Side-chain swaps in an antibody against a Spiroplasma YlxM protein

The surface this antibody Fv covers on its target, a YlxM family DNA-binding protein from an unclassified Spiroplasma, joins the N-terminal segment to helices near the C-terminus. Every structure and effect described here comes from computation, with nothing measured in a laboratory.

Target: MKMWDLSKTNELNLLYDLYGKLLTPKQQKYFSLYLMENFSLQEIANELNVSRSAVHDAISKIINILNTYEEKMQLLAKDIRRKTLYAYYENETEANVEMLIAELRKID

Starting Fv: VH: QVQLQQSGAELARPGASVKLSCKATGYTFTKYFMQWVKQRPGQGMEWIGAIDAEDGDTRYTQKFKGKATLTADKSSSTAFMQLRSLASEDSAVYYCARSAPKNIPLSFMYWGQGTTLTVSS VL: QAVVTQESALTTSPGETVTLTCRSSTGAIRAIHGGNWVQEKPDHLFTGLIGGANVRIPGVPARFSGSLIGDKAALTITGAQTEDEAIYFCALVHDQLLVFGGGTKLTVL

Numbering is sequential along each chain. Binder residues are marked VH or VL, and unmarked ones are the target's. At the start, VH CDR2 surrounds Lys2, Trp4 and Asp5, while VH CDR3 and VL CDR1 and CDR2 lie along the helix bearing Ile80, Thr84 and Tyr88. Each mutant is made from and compared with the reference, the best design up to that point.

1. Problem: VH Arg59 rests on Trp4 and pairs with Asp5, while VH Lys102 lies against Lys2 and shares a backbone hydrogen bond with Met3. What does VH R59V/K102F do? Solution: It is predicted to be harmless. VH Val59 keeps Trp4 but cannot form the salt bridge, and VH Phe102 finds no stable partner. A new hydrogen bond from VH Ser107 to Tyr88 may compensate.

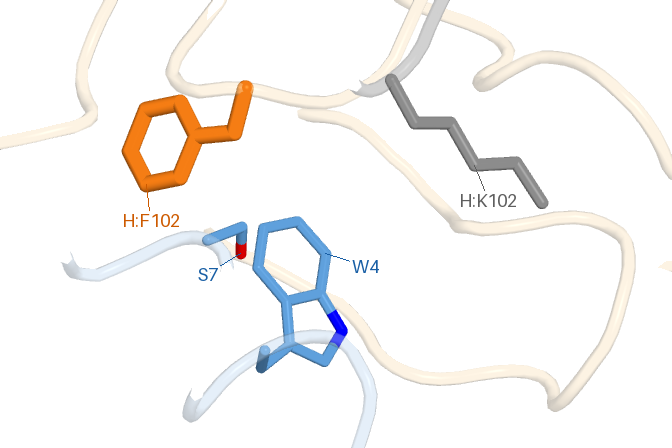
VH K102F near Trp4 and Ser7, with the old binder overlaid on the new pose, the old side chain gray, the new orange and target residues blue. Here and below, any dashes link polar atoms that lie close in one sampled model; the text goes by what most predictions agree on, which may be fewer bonds.

2. Problem: VH Asp55 pairs with Lys2, VL Ile32 touches Met3, Glu11 and Ile80, and VL Arg56 pairs with Glu103 near Lys106. How does VH D55Y with VL I32L/R56M fare? Solution: Predicted affinity is about unchanged. VH Tyr55 disengages, VL Leu32 trades Met3 for Trp4 and Leu6, and VL Met56 meets Met99. New packing and relief from Lys106 repulsion may offset the lost salt bridges.

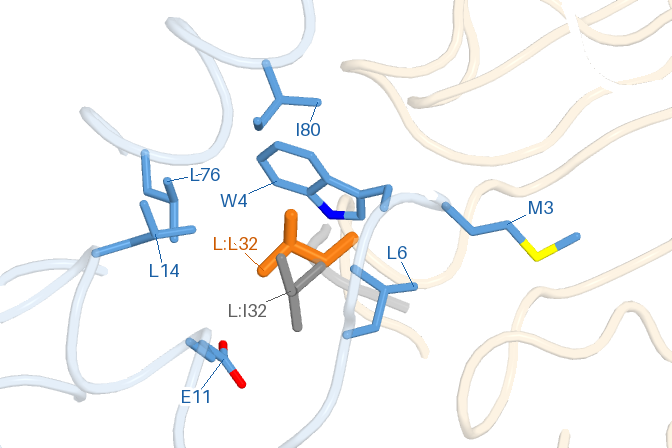
VL I32L with Met3, Trp4, Leu6, Glu11 and Ile80.

3. Problem: VH Thr58 only grazes Trp4. What comes of VH T58L? Solution: The prediction is neutral. Leucine also just brushes the ring, so its extra hydrophobic surface probably goes unused.

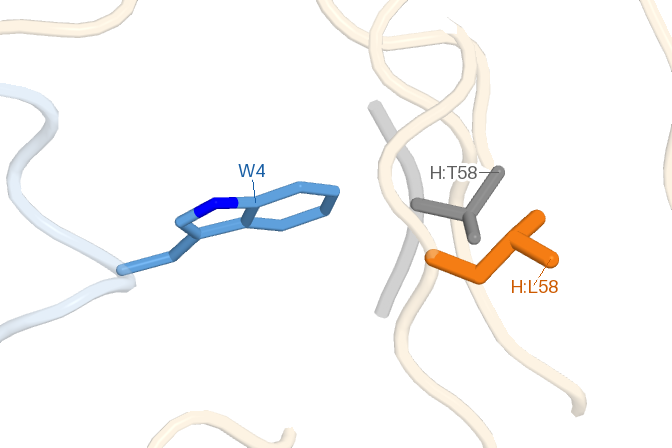
VH T58L beside Trp4.

4. Problem: VL Arg30 forms a salt bridge with Glu11, and VL Val55 nestles among Arg81, Thr84, Leu85 and Tyr88. What follows from VL R30S/V55F? Solution: The pair is predicted to be harmful, and no reliable binding arrangement emerges. Serine removes a charge partner and phenylalanine may crowd the helix, so either could be responsible.

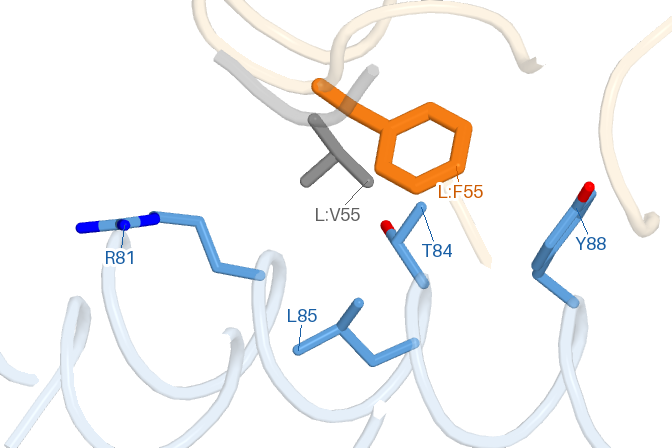
VL V55F with Arg81, Thr84, Leu85 and Tyr88.

5. Problem: VH Ile104 lies against Lys83 and Thr84. How does VH I104W compare? Solution: This swap is predicted to be harmless. Tryptophan keeps Lys83 and leaves Thr84 for Leu6 and Ile80, apparently finding room for its ring without any net benefit.

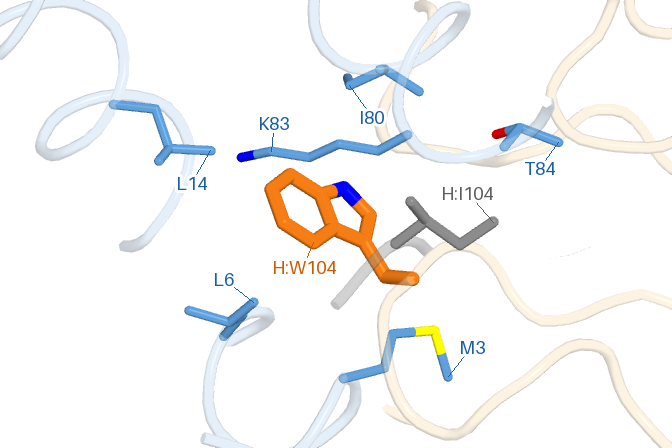
VH I104W with Leu6, Ile80, Lys83 and Thr84.

6. Problem: VH Asp57 touches Trp4 near the like-charged Asp5, VH Asn103 skims Met1, Met3 and Lys83, and VH Ile104 meets Lys83 and Thr84. What does VH D57S/N103S/I104P do? Solution: Predicted affinity holds steady. The new residues make little contact, and VH Phe33 and VH Ala50 exchange Trp4 for Met3. Reduced repulsion and a salt bridge from VH Arg98 to Glu92 may balance the lost packing.

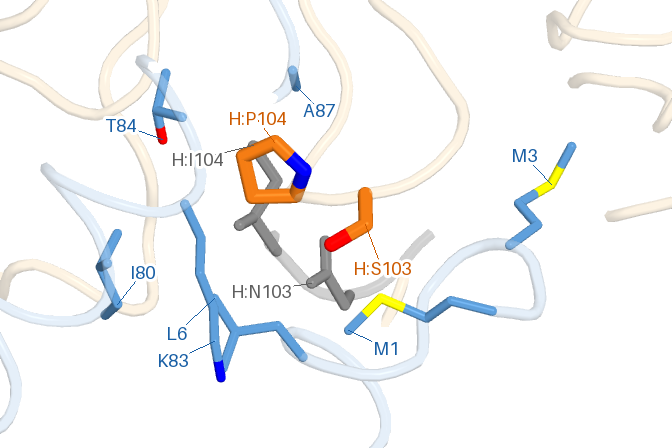
VH N103S/I104P with Met3, Leu6, Lys83, Thr84 and Ala87.

7. Problem: VH Pro101 sits on Ala87, and VL Arg56 pairs with Glu103. What is the effect of VH P101H with VL R56K? Solution: Predicted affinity is much lower, and the complex cannot be modelled with confidence. Lysine preserves the charge, so a bulky, polar histidine against Ala87 is a plausible cause, though neither swap is tested alone.

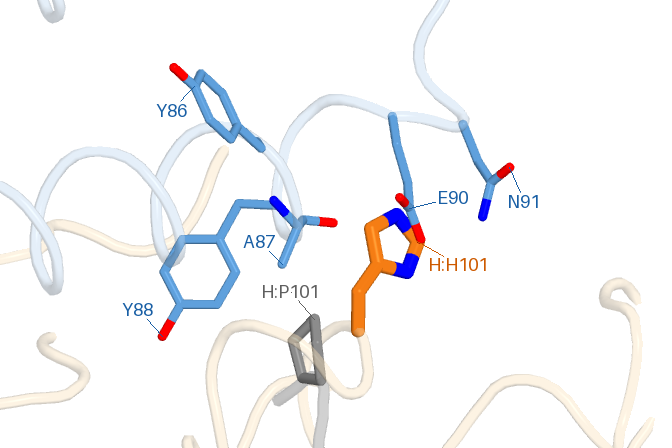
VH P101H, overlaid on the reference pose, near Ala87, Tyr88 and Glu90.

8. Problem: VH Ile104 contacts Lys83 and Thr84. What happens with VH I104V? Solution: It is predicted to be helpful and becomes the reference. Valine keeps both partners and adds Ala87, while VH Ala100 and VH Ser107 engage Tyr88, although VH Tyr32 loses its hydrogen bond to Glu90. Having one carbon fewer may let the loop settle better against the helix.

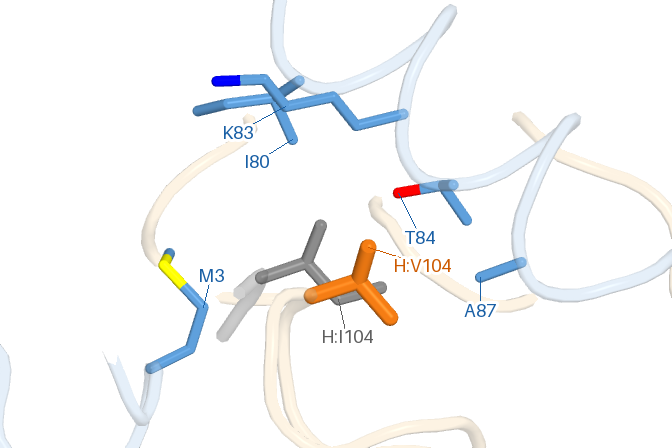
VH I104V with Lys83, Thr84 and Ala87.

9. Problem: VH Asp55 pairs with Lys2, VH Pro101 touches Ala87, and VL Gln96 lies against Trp4 and Asp5. How does VH D55E/P101L with VL Q96G fare? Solution: The combination is predicted to be harmless. VH Glu55 preserves the salt bridge, and VH Leu101 reaches both Ala87 and Glu90. VL Gly96 gives up most of its contact, a loss perhaps covered by new salt bridges to Lys2 and Glu90.

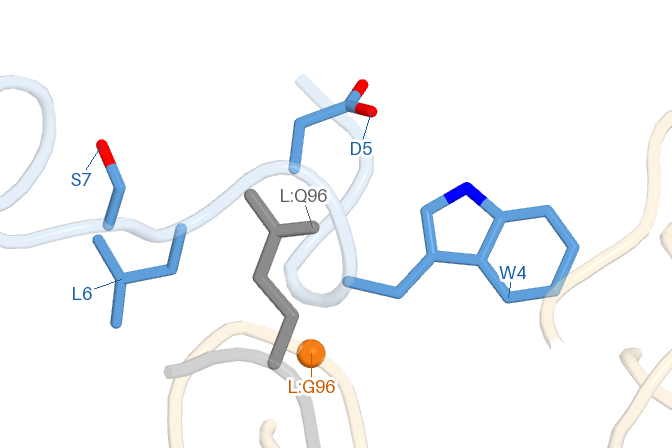
VL Q96G with Trp4, Asp5 and Leu6.

10. Problem: VH Ser107 hydrogen-bonds to Tyr88, VL Ile32 touches Leu6, Glu11 and Ile80, and VL Pro58 rests on Tyr88 and Tyr89. What comes of VH S107I with VL I32L/P58L? Solution: Predicted affinity is lower. VL Leu32 keeps the same partners, and VL Leu58 meets Tyr88 and Met99. However, VH Ile107, VH Ala100 and VL Ile57 are all left without Tyr88 contact, which suggests that the fit around this ring suffers.

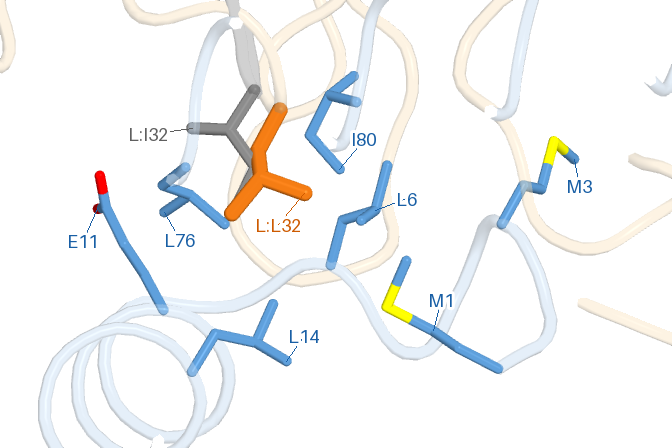
VL I32L with Leu6, Glu11 and Ile80.

11. Problem: VH Asp57 borders Trp4 and Asp5, and VL Val55 meets Arg81, Thr84, Leu85 and Tyr88. What does VH D57I with VL V55W do? Solution: The mutant is predicted to be harmful. The Fv shifts, VL Trp55 loses Arg81, and VH CDR2 gives up much of its hold on Trp4. Together with mutant 4, this suggests that an aromatic ring overfills VL position 55, though both include a second swap.

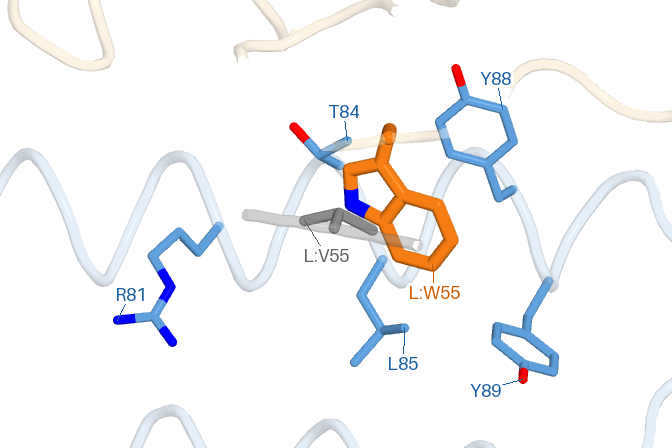
VL V55W with Arg81, Thr84, Leu85 and Tyr88.

12. Problem: VH Asn103 brushes Met1, Met3 and Ala87, VL His33 has no regular partner, and VL Gln96 touches Trp4 and Asp5. What follows from VH N103T with VL H33Y/Q96N? Solution: Predicted affinity is higher, making this the reference. VL Tyr33 touches Leu6 and hydrogen-bonds to Glu11, while VL Asn96 keeps Trp4 and bonds to the Leu6 backbone. VH Thr103 stays peripheral, and VH Ser107 loses its bond to Tyr88. Better anchoring of the N-terminal segment may explain the gain, which belongs to the three swaps jointly.

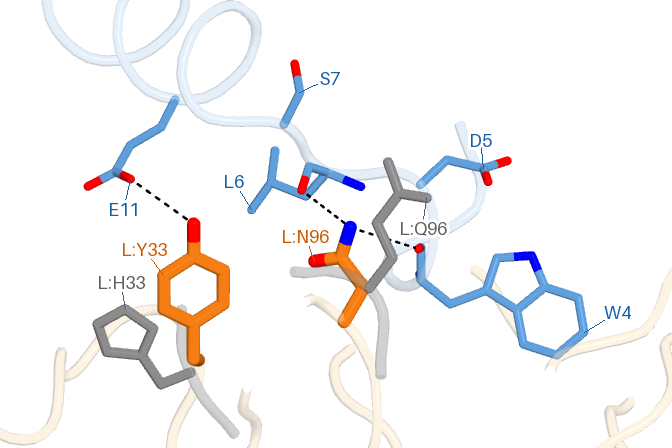
VL H33Y/Q96N with Trp4, Leu6 and Glu11.

13. Problem: VH Pro101 touches Ala87, VH Val104 covers Lys83, Thr84 and Ala87, and VL Gly51, in the framework, grazes Tyr88. How does VH P101L/V104T with VL G51E compare? Solution: It is predicted to be very harmful, leaving no trustworthy pose. Since mutant 9 tolerates VH Leu101, the likelier causes are a hydroxyl in valine's packing site or a charge squeezed in beside Tyr88.

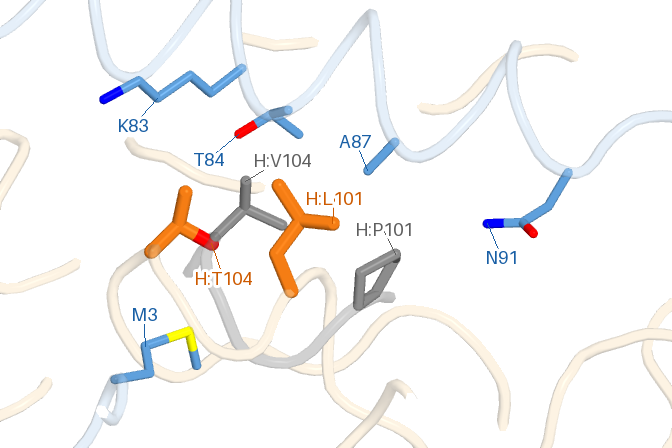
VH P101L/V104T with Lys83, Thr84 and Ala87.

14. Problem: VH Val104 sits against Lys83, Thr84 and Ala87. What does VH V104I do in this background? Solution: Predicted affinity drops. Isoleucine touches Thr84 and Tyr88 but misses Lys83 and Ala87, and VH Asp52 loses Lys2 and Trp4. As mutant 8 also suggests, valine seems to seat this loop better.

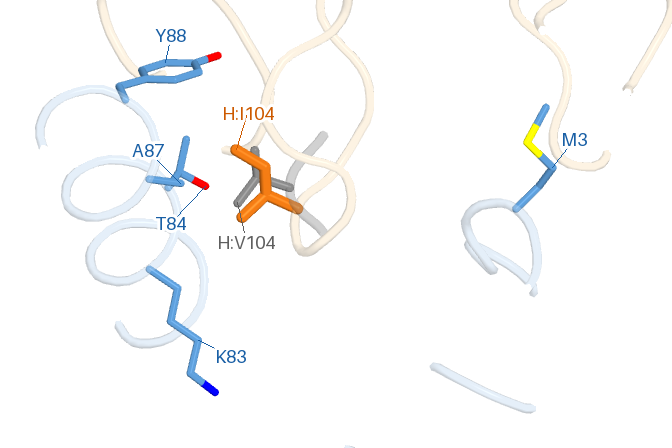
VH V104I with Lys83, Thr84, Ala87 and Tyr88.

15. Problem: VH Ser107 is now only in light contact with Tyr88. What comes of VH S107Y? Solution: The swap is predicted to be harmful. Tyrosine finds no lasting partner, and VL Asn96 moves its packing from Trp4 to Leu6. Like isoleucine in mutant 10, the larger side chain may disturb neighboring loops without engaging the target.

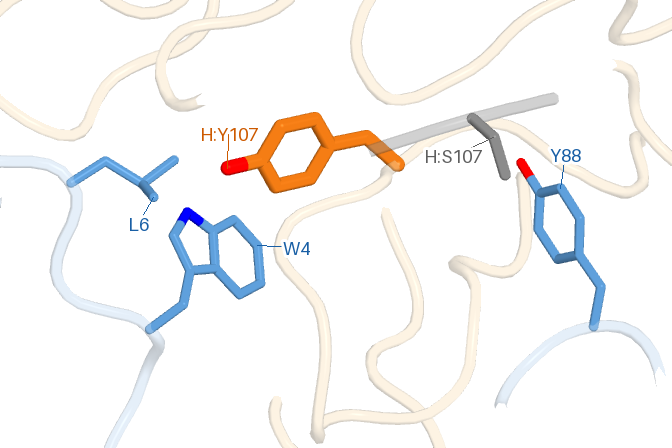
VH S107Y with Trp4, Leu6 and Tyr88.

16. Problem: VL Pro58 lies against Tyr88, Tyr89 and Glu92. How does VL P58W fare? Solution: Predicted affinity is lower. Tryptophan extends to Glu94 and Ala95 but abandons Tyr88, and VL Asn96 again loses its packing against Trp4. Proline's compact, rigid ring probably fits this spot better than the larger side chains tried.

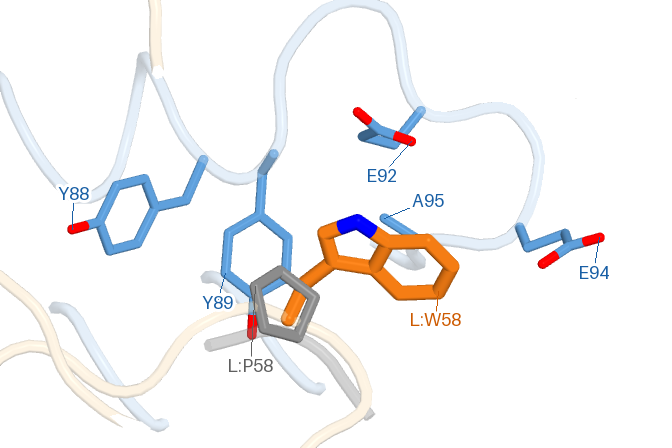
VL P58W with Tyr88, Tyr89, Glu92, Glu94 and Ala95.

17. Problem: VH Ala100 touches Tyr88, and VL Gly51 skims the same ring. What is the effect of VH A100M with VL G51W? Solution: A large loss of affinity is predicted, with no dependable model of the complex. Both swaps add bulk around Tyr88, so crowding is likely. VL Gly51 is also replaced in mutant 13, hinting that it leaves necessary space.

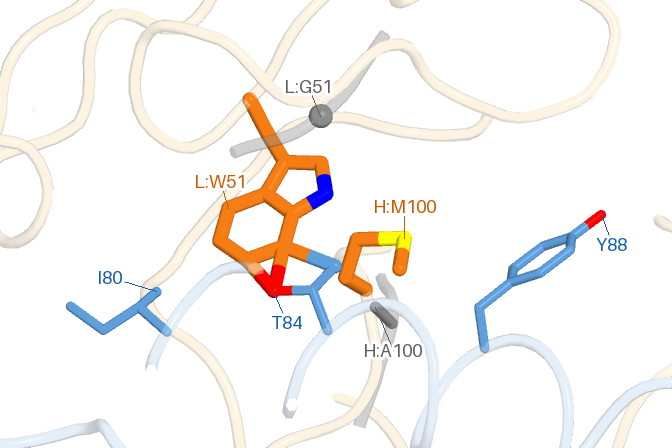
VH A100M and VL G51W with Ile80, Thr84 and Tyr88.

18. Problem: Neither VH Leu106 nor VL Ile29 makes sustained contact with the target. What does VH L106D with VL I29V do? Solution: The pair is predicted to be helpful and is kept. Neither new residue engages the target, so direct contacts do not explain the gain. The loops may settle differently, since VL Ile32 gains Ala77, VL Tyr33 moves from Leu6 to Met3, and VL Ala53 meets Arg81.

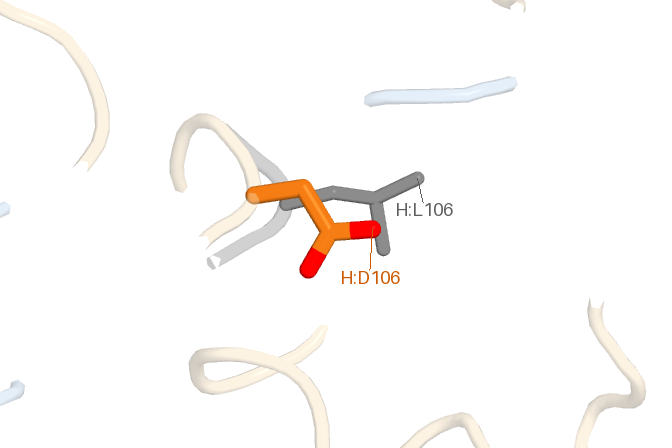
VH L106D, with no target residue close enough to be drawn.

Mutant 18 is the best design overall, carrying VH N103T/I104V/L106D and VL I29V/H33Y/Q96N. Its predicted affinity is much higher than that of the starting Fv, though the modelled interface is only moderately confident.

Final Fv: VH: QVQLQQSGAELARPGASVKLSCKATGYTFTKYFMQWVKQRPGQGMEWIGAIDAEDGDTRYTQKFKGKATLTADKSSSTAFMQLRSLASEDSAVYYCARSAPKTVPDSFMYWGQGTTLTVSS VL: QAVVTQESALTTSPGETVTLTCRSSTGAVRAIYGGNWVQEKPDHLFTGLIGGANVRIPGVPARFSGSLIGDKAALTITGAQTEDEAIYFCALVHDNLLVFGGGTKLTVL

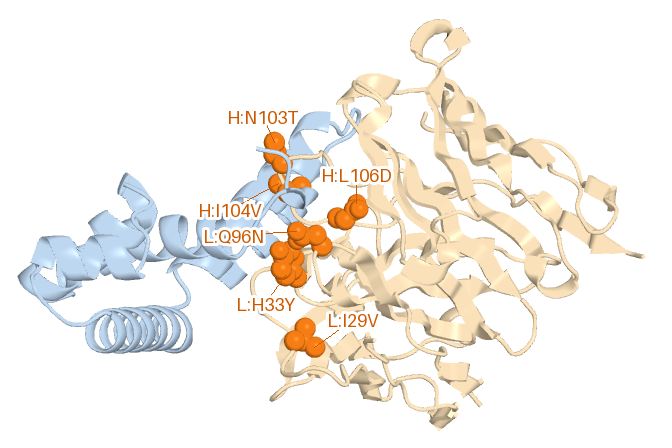
The final complex, with the target pale blue, the binder pale orange and side chains that differ from the start as orange spheres.

Along the target's helix from Ile80 to Tyr88, the predictions favor compact, nonpolar side chains: valine at VH 104 and VL 55, and proline at VH 101, VH 105 and VL 58. Valine over isoleucine at VH 104 is the best-supported choice, having been tested alone in both directions.

At the target's N-terminus, they favor a mix of packing and hydrogen bonds. VH Phe33 lies against Lys2 and Trp4, VL Tyr33 meets Met3, and VL Asn96 bonds to the backbone of Trp4 and Leu6. Acidic VH Asp52 and VH Asp55 complement Lys2, although several salt bridges can be traded away without predicted cost.

The main thing to avoid is added bulk around Tyr88. Enlarging VH Ser107 or VL Pro58 lowers predicted affinity on its own, and every combination that enlarges VH Ala100, VL Gly51 or VL Val55 does so too.